# Fitting a minibinder to a long-chain fatty acid–CoA ligase

A tyrosine on a helix of the target offers a binder an aromatic ring to lean against and polar groups to hydrogen-bond with. It belongs to a long-chain fatty acid–CoA ligase from Actinomycetota, paired here with an 85-residue minibinder. All structures and binding outcomes are computed, and none is measured.

Target sequence: MFLDSRRDDLIISGGVNVYPAEIENVLSGLPGVHDVAVFGAPDERWGQRVCAAVVGDVRPDAVVEHARAHLAGYKCPKDVYLVEDLPRTGTGKVRRSQLAGKLGLAT

Starting binder: HNYPYEVFVYVKATESQMNEFRAMFREQFPKQPVEIVDEDASKGLYVIYFELESERSAKKMIMAIEYFFEASFGGNEIKVKLIKQ

Folding the sequences together gives this model.
């Protein structure tokens, strides 16, 4: 039984379910991370790959290392992008569907 | 039978990697019966075995297993055998 059957932010990579909020919660714990959004980018082999857009004074490799220490490997971001801000709605919700395009990853 | 498609996934992996696989599999496919057999312990060769009712579902499961090993460990040696009973 699914507790939340209407999650529109679900990433499906290789047929495996990955939930952005779980990863975002972990990444937010790294010192220097001010804001984070996890999203799926198009991937030729797997349909989507897990990506993170991070605002903060951190290196991408430190973000990956932190993820590896706290998450199963298949949930870890494959790519980390340092950004100045995240695209958010008037209510503060991240516009995840636009992130890949904004970062030049759209099909 | 209701499950005519047999899938054998032969993977070269460490015991630690297989434990992570078991955890992922239980989380992602909690109702899917699976048998994991240590085929040759000295060479870290495991067989992941399951039966499915359609070729489509078998191929989806194979992709999930391949994704797991690629995403988690950078890619293990994997050979897949799909047989219709």

The tyrosine is target Y74, and two binder helices converge on it. From the first, M24 rests against it while E27 and Q28 form hydrogen bonds to it. From the second, Y67, F68 and A71 gather around it, and Y67 and S72 hydrogen-bond to its backbone. The second helix also lies along target G14 and W46. Each trial makes one or more replacements in the running best, initially the starting binder.

## Trial 1: M24F+Q28H+M63F

With M24F+Q28H+M63F in place, predicted binding rises. In the first helix, F24 keeps methionine's contact with target Y74 and also reaches V16. Binder H28 gives up glutamine's contacts with target N17, but retains V16 and the hydrogen bond to Y74, which it now also lies against. In the second helix, F63 meets target G14 and W46, as methionine does.

Elsewhere, binder E20 gains a salt bridge to target R68, and binder A64 loses a backbone hydrogen bond to target G14. Rings plausibly suit this largely nonpolar surface, although the trial cannot apportion the credit. All three replacements are carried forward.

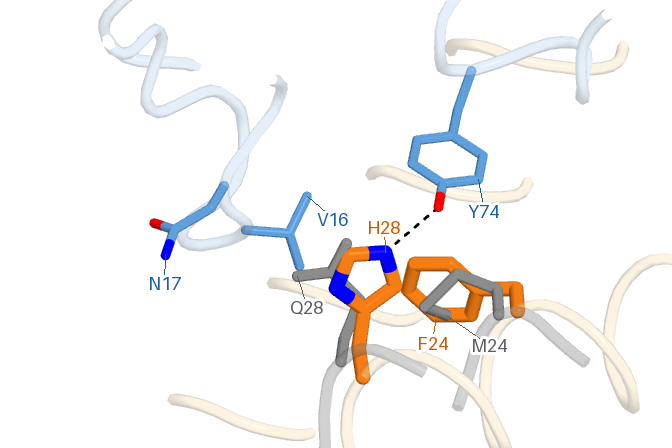
Q28H and M24F beside target V16, N17 and Y74, with old side chains in gray, new ones in orange and target residues in blue. The close-ups each come from a single predicted structure, whose polar contacts are dashed; the text goes by what most predictions agree on, which may be fewer bonds.

## Trial 2: A41G

Under the A41G variant, interaction with the target is predicted to be favoured. Neither residue at this loop position makes a lasting contact with the target, so contacts do not explain the gain. Glycine permits backbone angles that alanine resists, which may ease the loop. G41 is kept.

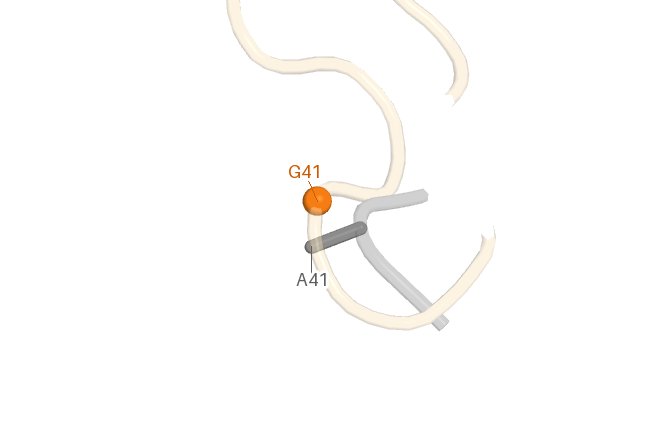
A41G, with no target residue near enough to be drawn.

## Trial 3: F63E

After F63E, the binder is expected to show a large loss in affinity relative to the running best. Glutamate still meets target G14 and W46 from the second helix, but binder Y67 loses its hydrogen bond to target S13. A carboxylate is costly to withdraw from water, and glycine and tryptophan probably offer little compensation. F63 stays.

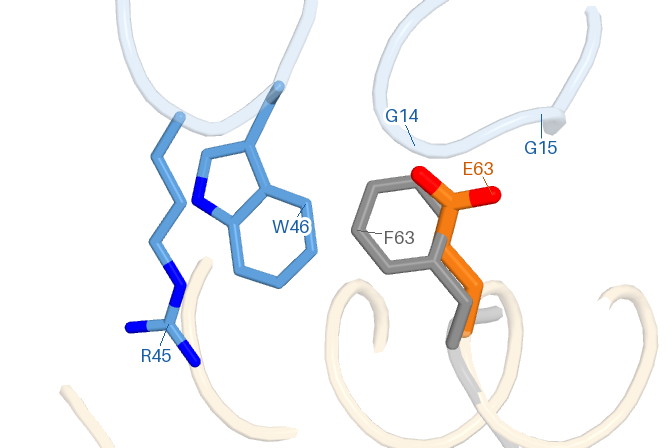
F63E beside target G14, G15, R45 and W46.

## Trial 4: E66V

With E66V in place, modelled binding falls. Glutamate in the second helix only grazes target W46, and valine only grazes R45 and W46, so the contacts say little. The loss may reflect valine's poorer fit to a helical backbone, or the removal of negative charge near target R45. E66 is retained.

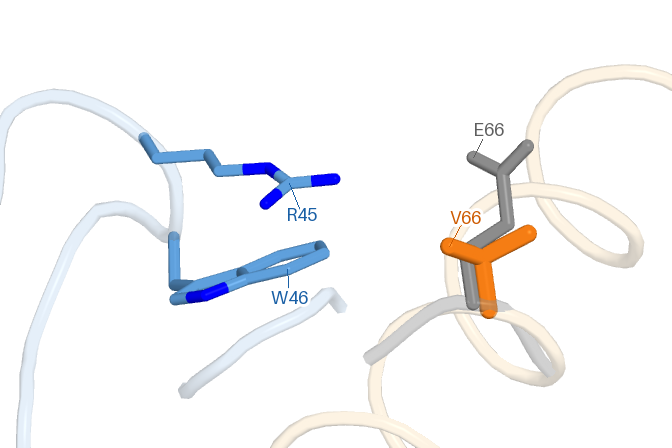
E66V beside target R45 and W46.

## Trial 5: A58G

Under the A58G variant, the computed interaction is favoured. Position 58 lies in the second helix and has no consistent target partner before or after. Glycine usually destabilizes helices, so neither general chemistry nor the contacts account for this result. G58 joins the running best.

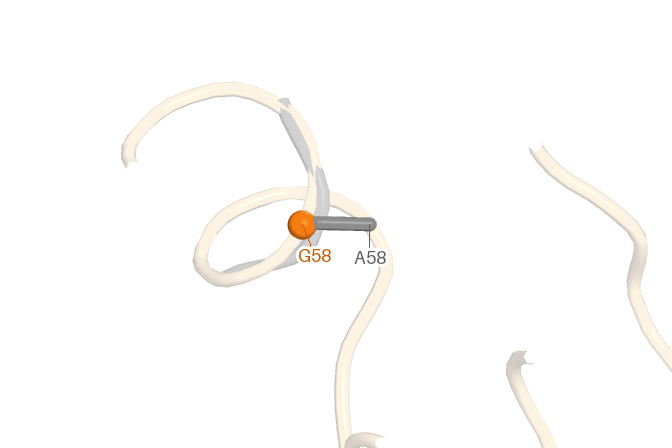
A58G, with no target residue within drawing range.

## Trial 6: P4L+Y10Q+F50V+I78M

After P4L+Y10Q+F50V+I78M, the binder shows a predicted gain in affinity over the running best. Positions 4 and 10 lie in its first strand, 50 in the third and 78 in the fourth, and none engages the target steadily in either form. The replacements might adjust how the sheet supports the helices, but their separate effects are unknown. All four are carried forward.

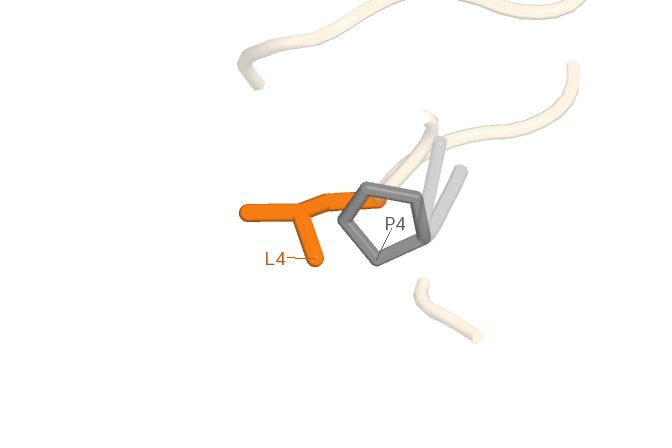
P4L, with no target residue close enough to appear.

## Trial 7: V47N

With V47N in place, predicted binding stays about level. Neither the nonpolar valine nor the polar asparagine holds a target contact from this position in the third strand, which is consistent with the indifference. The running best keeps V47.

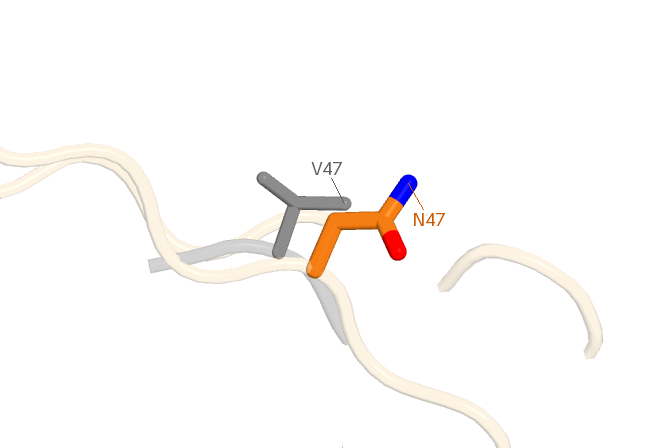
V47N, with no target residue near enough to show.

## Trial 8: F68Y+E70D+F73Y

Under the F68Y+E70D+F73Y variant, interaction is predicted to be strongly disfavoured. In the running best, these second-helix residues have different partners: F68 presses against target Y74, E70 rests on target W46, and F73 brushes target R68. The variant cannot be placed reliably on the target, so its contacts are unknown. An added hydroxyl at 68 might crowd the interface, or the shorter aspartate might lose reach, but no single replacement can be blamed. None is kept.

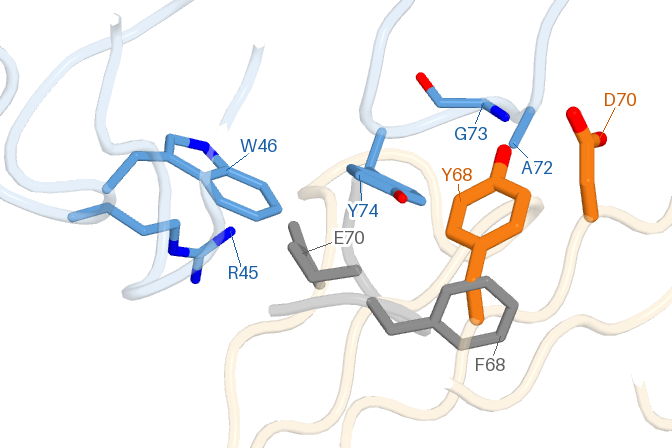
F68Y and E70D with target R45, W46, A72, G73 and Y74.

## Trial 9: A71S

After A71S, the binder shows a large loss in computed affinity. Alanine's methyl group sits against target Y74 from the second helix, whereas the serine variant has no dependable bound arrangement. Serine adds only a hydroxyl, which suggests a snug, nonpolar spot with little tolerance for a polar group. A71 remains.

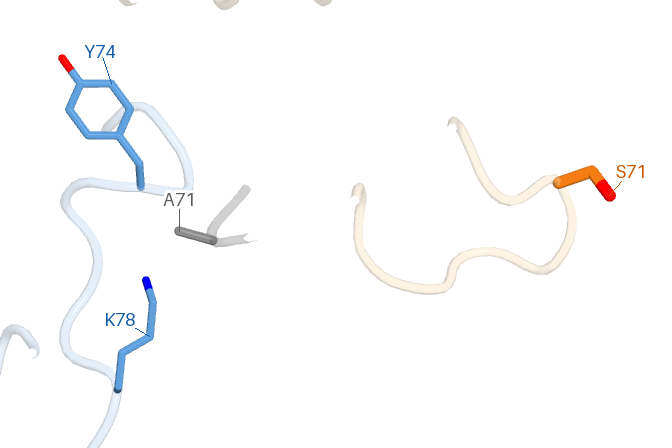
A71S, laid onto the earlier design's pose, with target Y74 and K78.

## Trial 10: E6R

With E6R in place, binding is predicted to rise. The replacement reverses a charge in the first strand, where neither side chain maintains contact with the target. An effect on the binder's own electrostatics is possible, but the contacts leave the gain unexplained. R6 is carried forward.

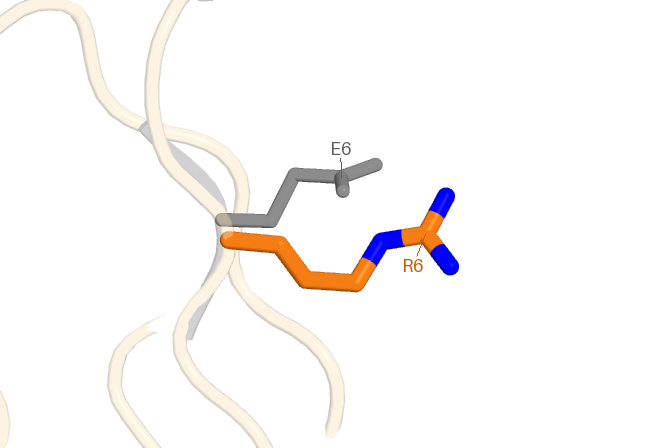
E6R, with no target residue close enough to be drawn.

## Trial 11: S72R

Under the S72R variant, the modelled interaction is heavily disfavoured. Serine in the second helix tucks against target G73 and hydrogen-bonds to the backbone of Y74. With arginine, the binder's placement becomes uncertain. So close an approach to the target's main chain probably leaves no room for a long, charged side chain, and the bonding hydroxyl is gone as well. S72 stays.

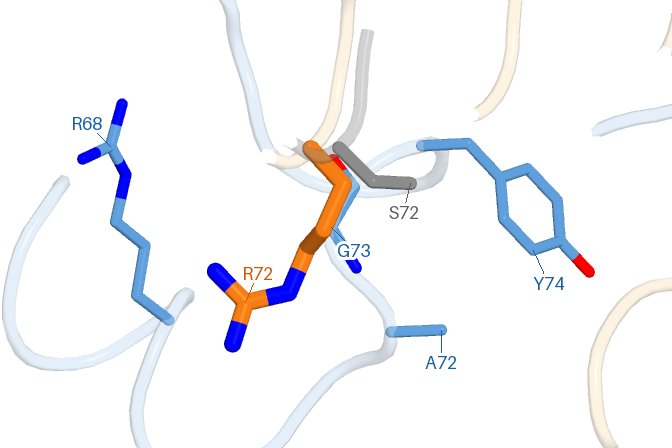
S72R with target R68, A72, G73 and Y74.

## Trial 12: F29D

After F29D, the binder is expected to lose much affinity relative to the running best. Phenylalanine, in the loop after the first helix, only skims target V16, and aspartate makes no stable contact. That small difference hardly explains so large a loss. The ring may instead support the binder's own fold next to H28, a role that a carboxylate would fill poorly. F29 is retained.

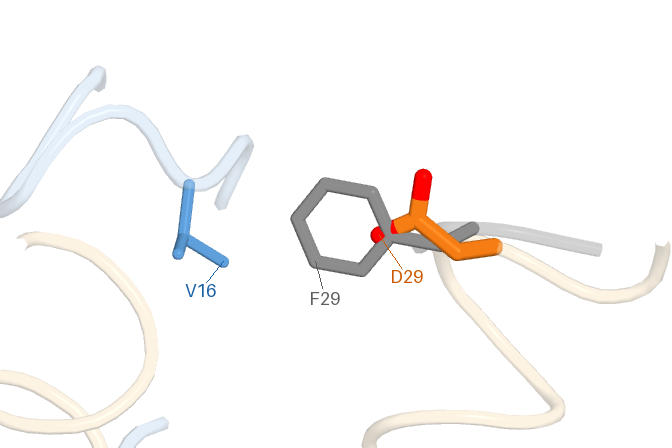
F29D with target V16.

## Trial 13: E70W

With E70W in place, computed binding falls. Tryptophan preserves glutamate's contact with target W46 and extends to target K78, while binder E66 settles more fully against W46. Added contact is therefore no guarantee of improvement. The bulky ring may fit awkwardly on this part of the second helix, though the contacts show no clear cause. E70 remains.

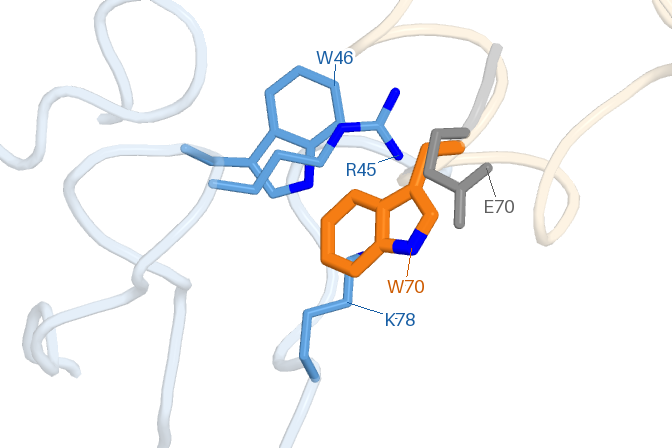
E70W beside target R45, W46 and K78.

## Trial 14: E70V

Under the E70V variant, predicted interaction is essentially unaffected. Valine lies against target W46 just as glutamate does. Negative charge thus seems dispensable here, making size or shape a likelier explanation for the tryptophan result. With no clear gain, the running best keeps E70.

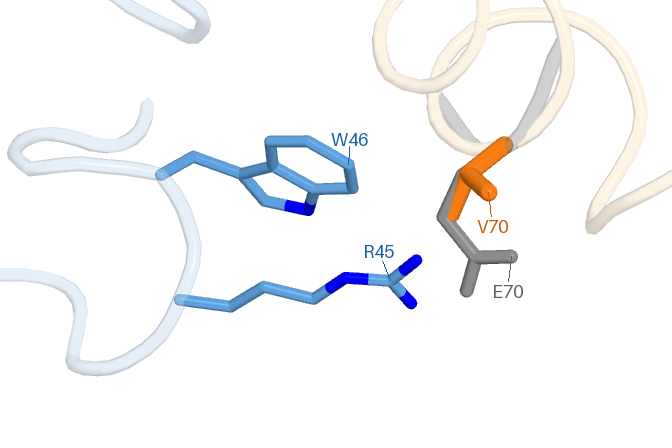
E70V beside target R45 and W46.

## Trial 15: E20R

After E20R, the binder shows a loss in predicted affinity. Glutamate in the first helix forms a salt bridge with target R68, whereas arginine finds no regular partner on the target. Binder F29 gains firmer contact with target V16, but this apparently does not offset exchanging an attractive charge pair for a potentially repulsive one. E20 stays.

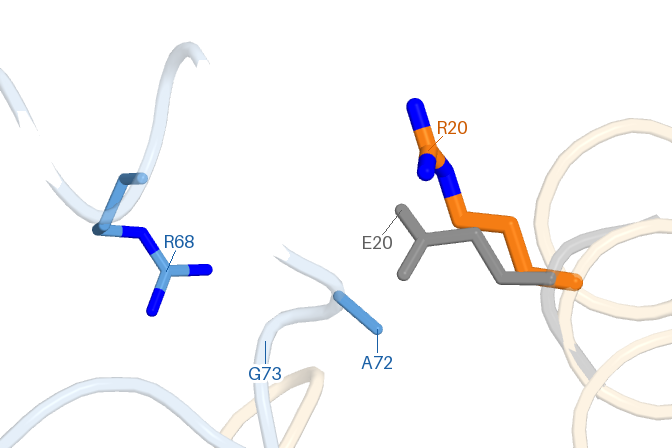
E20R with target R68, A72 and G73.

## Trial 16: L4P+Q10Y+F63M

With L4P+Q10Y+F63M in place, modelled binding falls. All three replacements restore starting residues. Positions 4 and 10 in the first strand still lack lasting target contacts, and M63 meets target G14 and W46 as phenylalanine does. A flexible methionine may cover that surface less well than a flat ring, but the strand replacements could equally be responsible. The running best is unchanged.

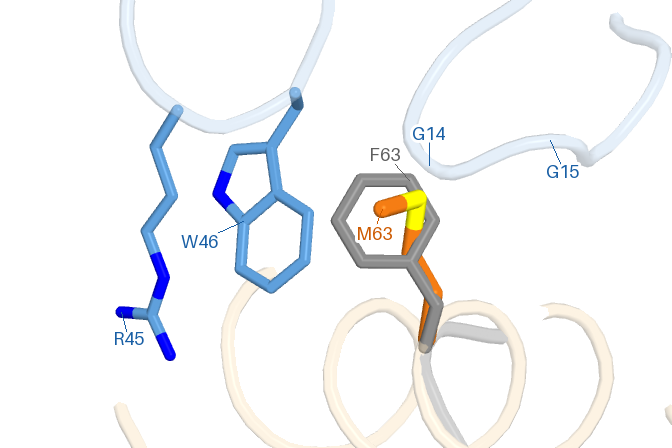
F63M beside target G14, G15, R45 and W46.

## Trial 17: H28Q

Under the H28Q variant, interaction is expected to be strongly disfavoured. Glutamine keeps the contact with target V16 and the hydrogen bond to Y74, but loses histidine's close fit against that tyrosine. Nor does it recover the contacts with target N17 seen in the starting binder. This reversal isolates one replacement from trial 1 and suggests that, in the present first helix, the ring supplies something a hydrogen bond alone does not. H28 is retained.

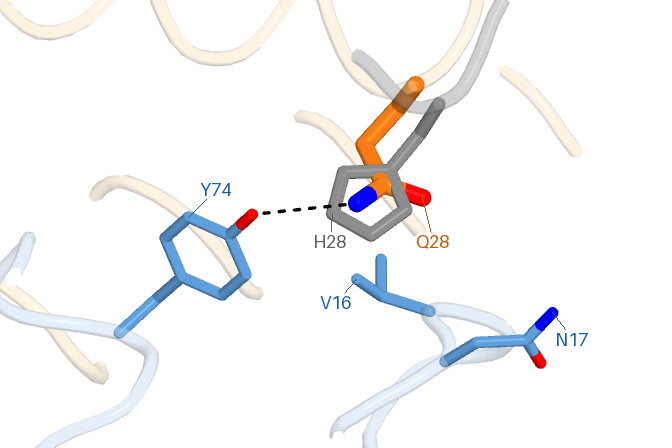
H28Q beside target V16, N17 and Y74.

## Trial 18: F63H

After F63H, the binder shows a computed loss in affinity relative to the running best. Histidine has the same target partners as phenylalanine, G14 and W46, but its ring is smaller and more polar. Together with the larger loss for glutamate, this suggests a preference for a broad, nonpolar side chain. F63 stays.

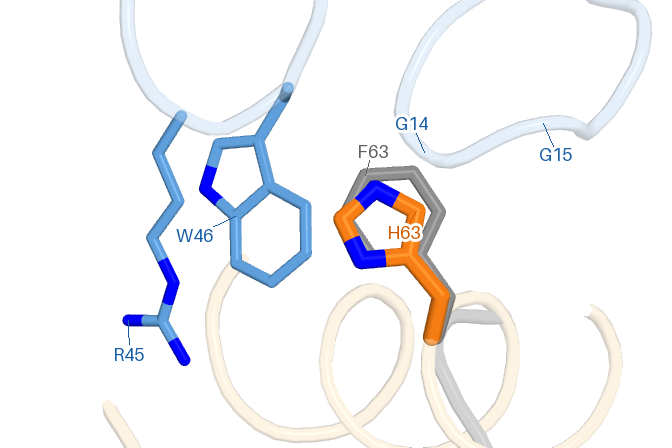
F63H beside target G14, G15, R45 and W46.

## The resulting design

The overall best is the design from trial 10, which carries P4L+E6R+Y10Q+M24F+Q28H+A41G+F50V+A58G+M63F+I78M. Its predicted binding is far better than that of the starting binder, and its interface is modelled with confidence.

Final binder: HNYLYRVFVQVKATESQMNEFRAFFREHFPKQPVEIVDEDGSKGLYVIYVELESERSGKKMIFAIEYFFEASFGGNEMKVKLIKQ

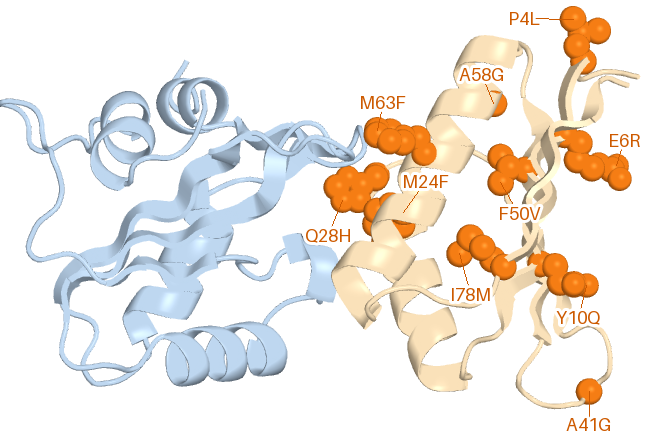
The whole final complex, with the target in pale blue, the binder in pale orange and side chains that differ from the start as orange spheres.

## What this target wants from a binder

The predictions favour enclosing target Y74 with rings, here binder F24, H28, Y67 and F68, of which the first three also cover target V16. H28 has the most direct support, since it is tested alone. Binder Y67, never replaced, spans the site, reaching target G14 and W46 and hydrogen-bonding to S13 and the Y74 backbone. Beside these rings, small residues are preferred: a nonpolar alanine at binder position 71 and a hydrogen-bonding serine at 72.

Against target G14 and W46, the predictions favour phenylalanine at binder position 63, while position 70 accepts glutamate or valine next to W46. Acidic side chains meet the target's basic ones, with binder E20 pairing with target R68 and binder E27 with target K75, although E27 is untested and also lies near the like charge of target E22.

The binder replacements to avoid are polar or charged residues at 63, a hydroxyl at 71, arginine at 20 or 72, glutamine at 28, aspartate at 29, valine at 66 and tryptophan at 70. Replacements away from the interface, such as A41G, A58G and E6R, can also improve predicted binding, for reasons the contacts do not reveal.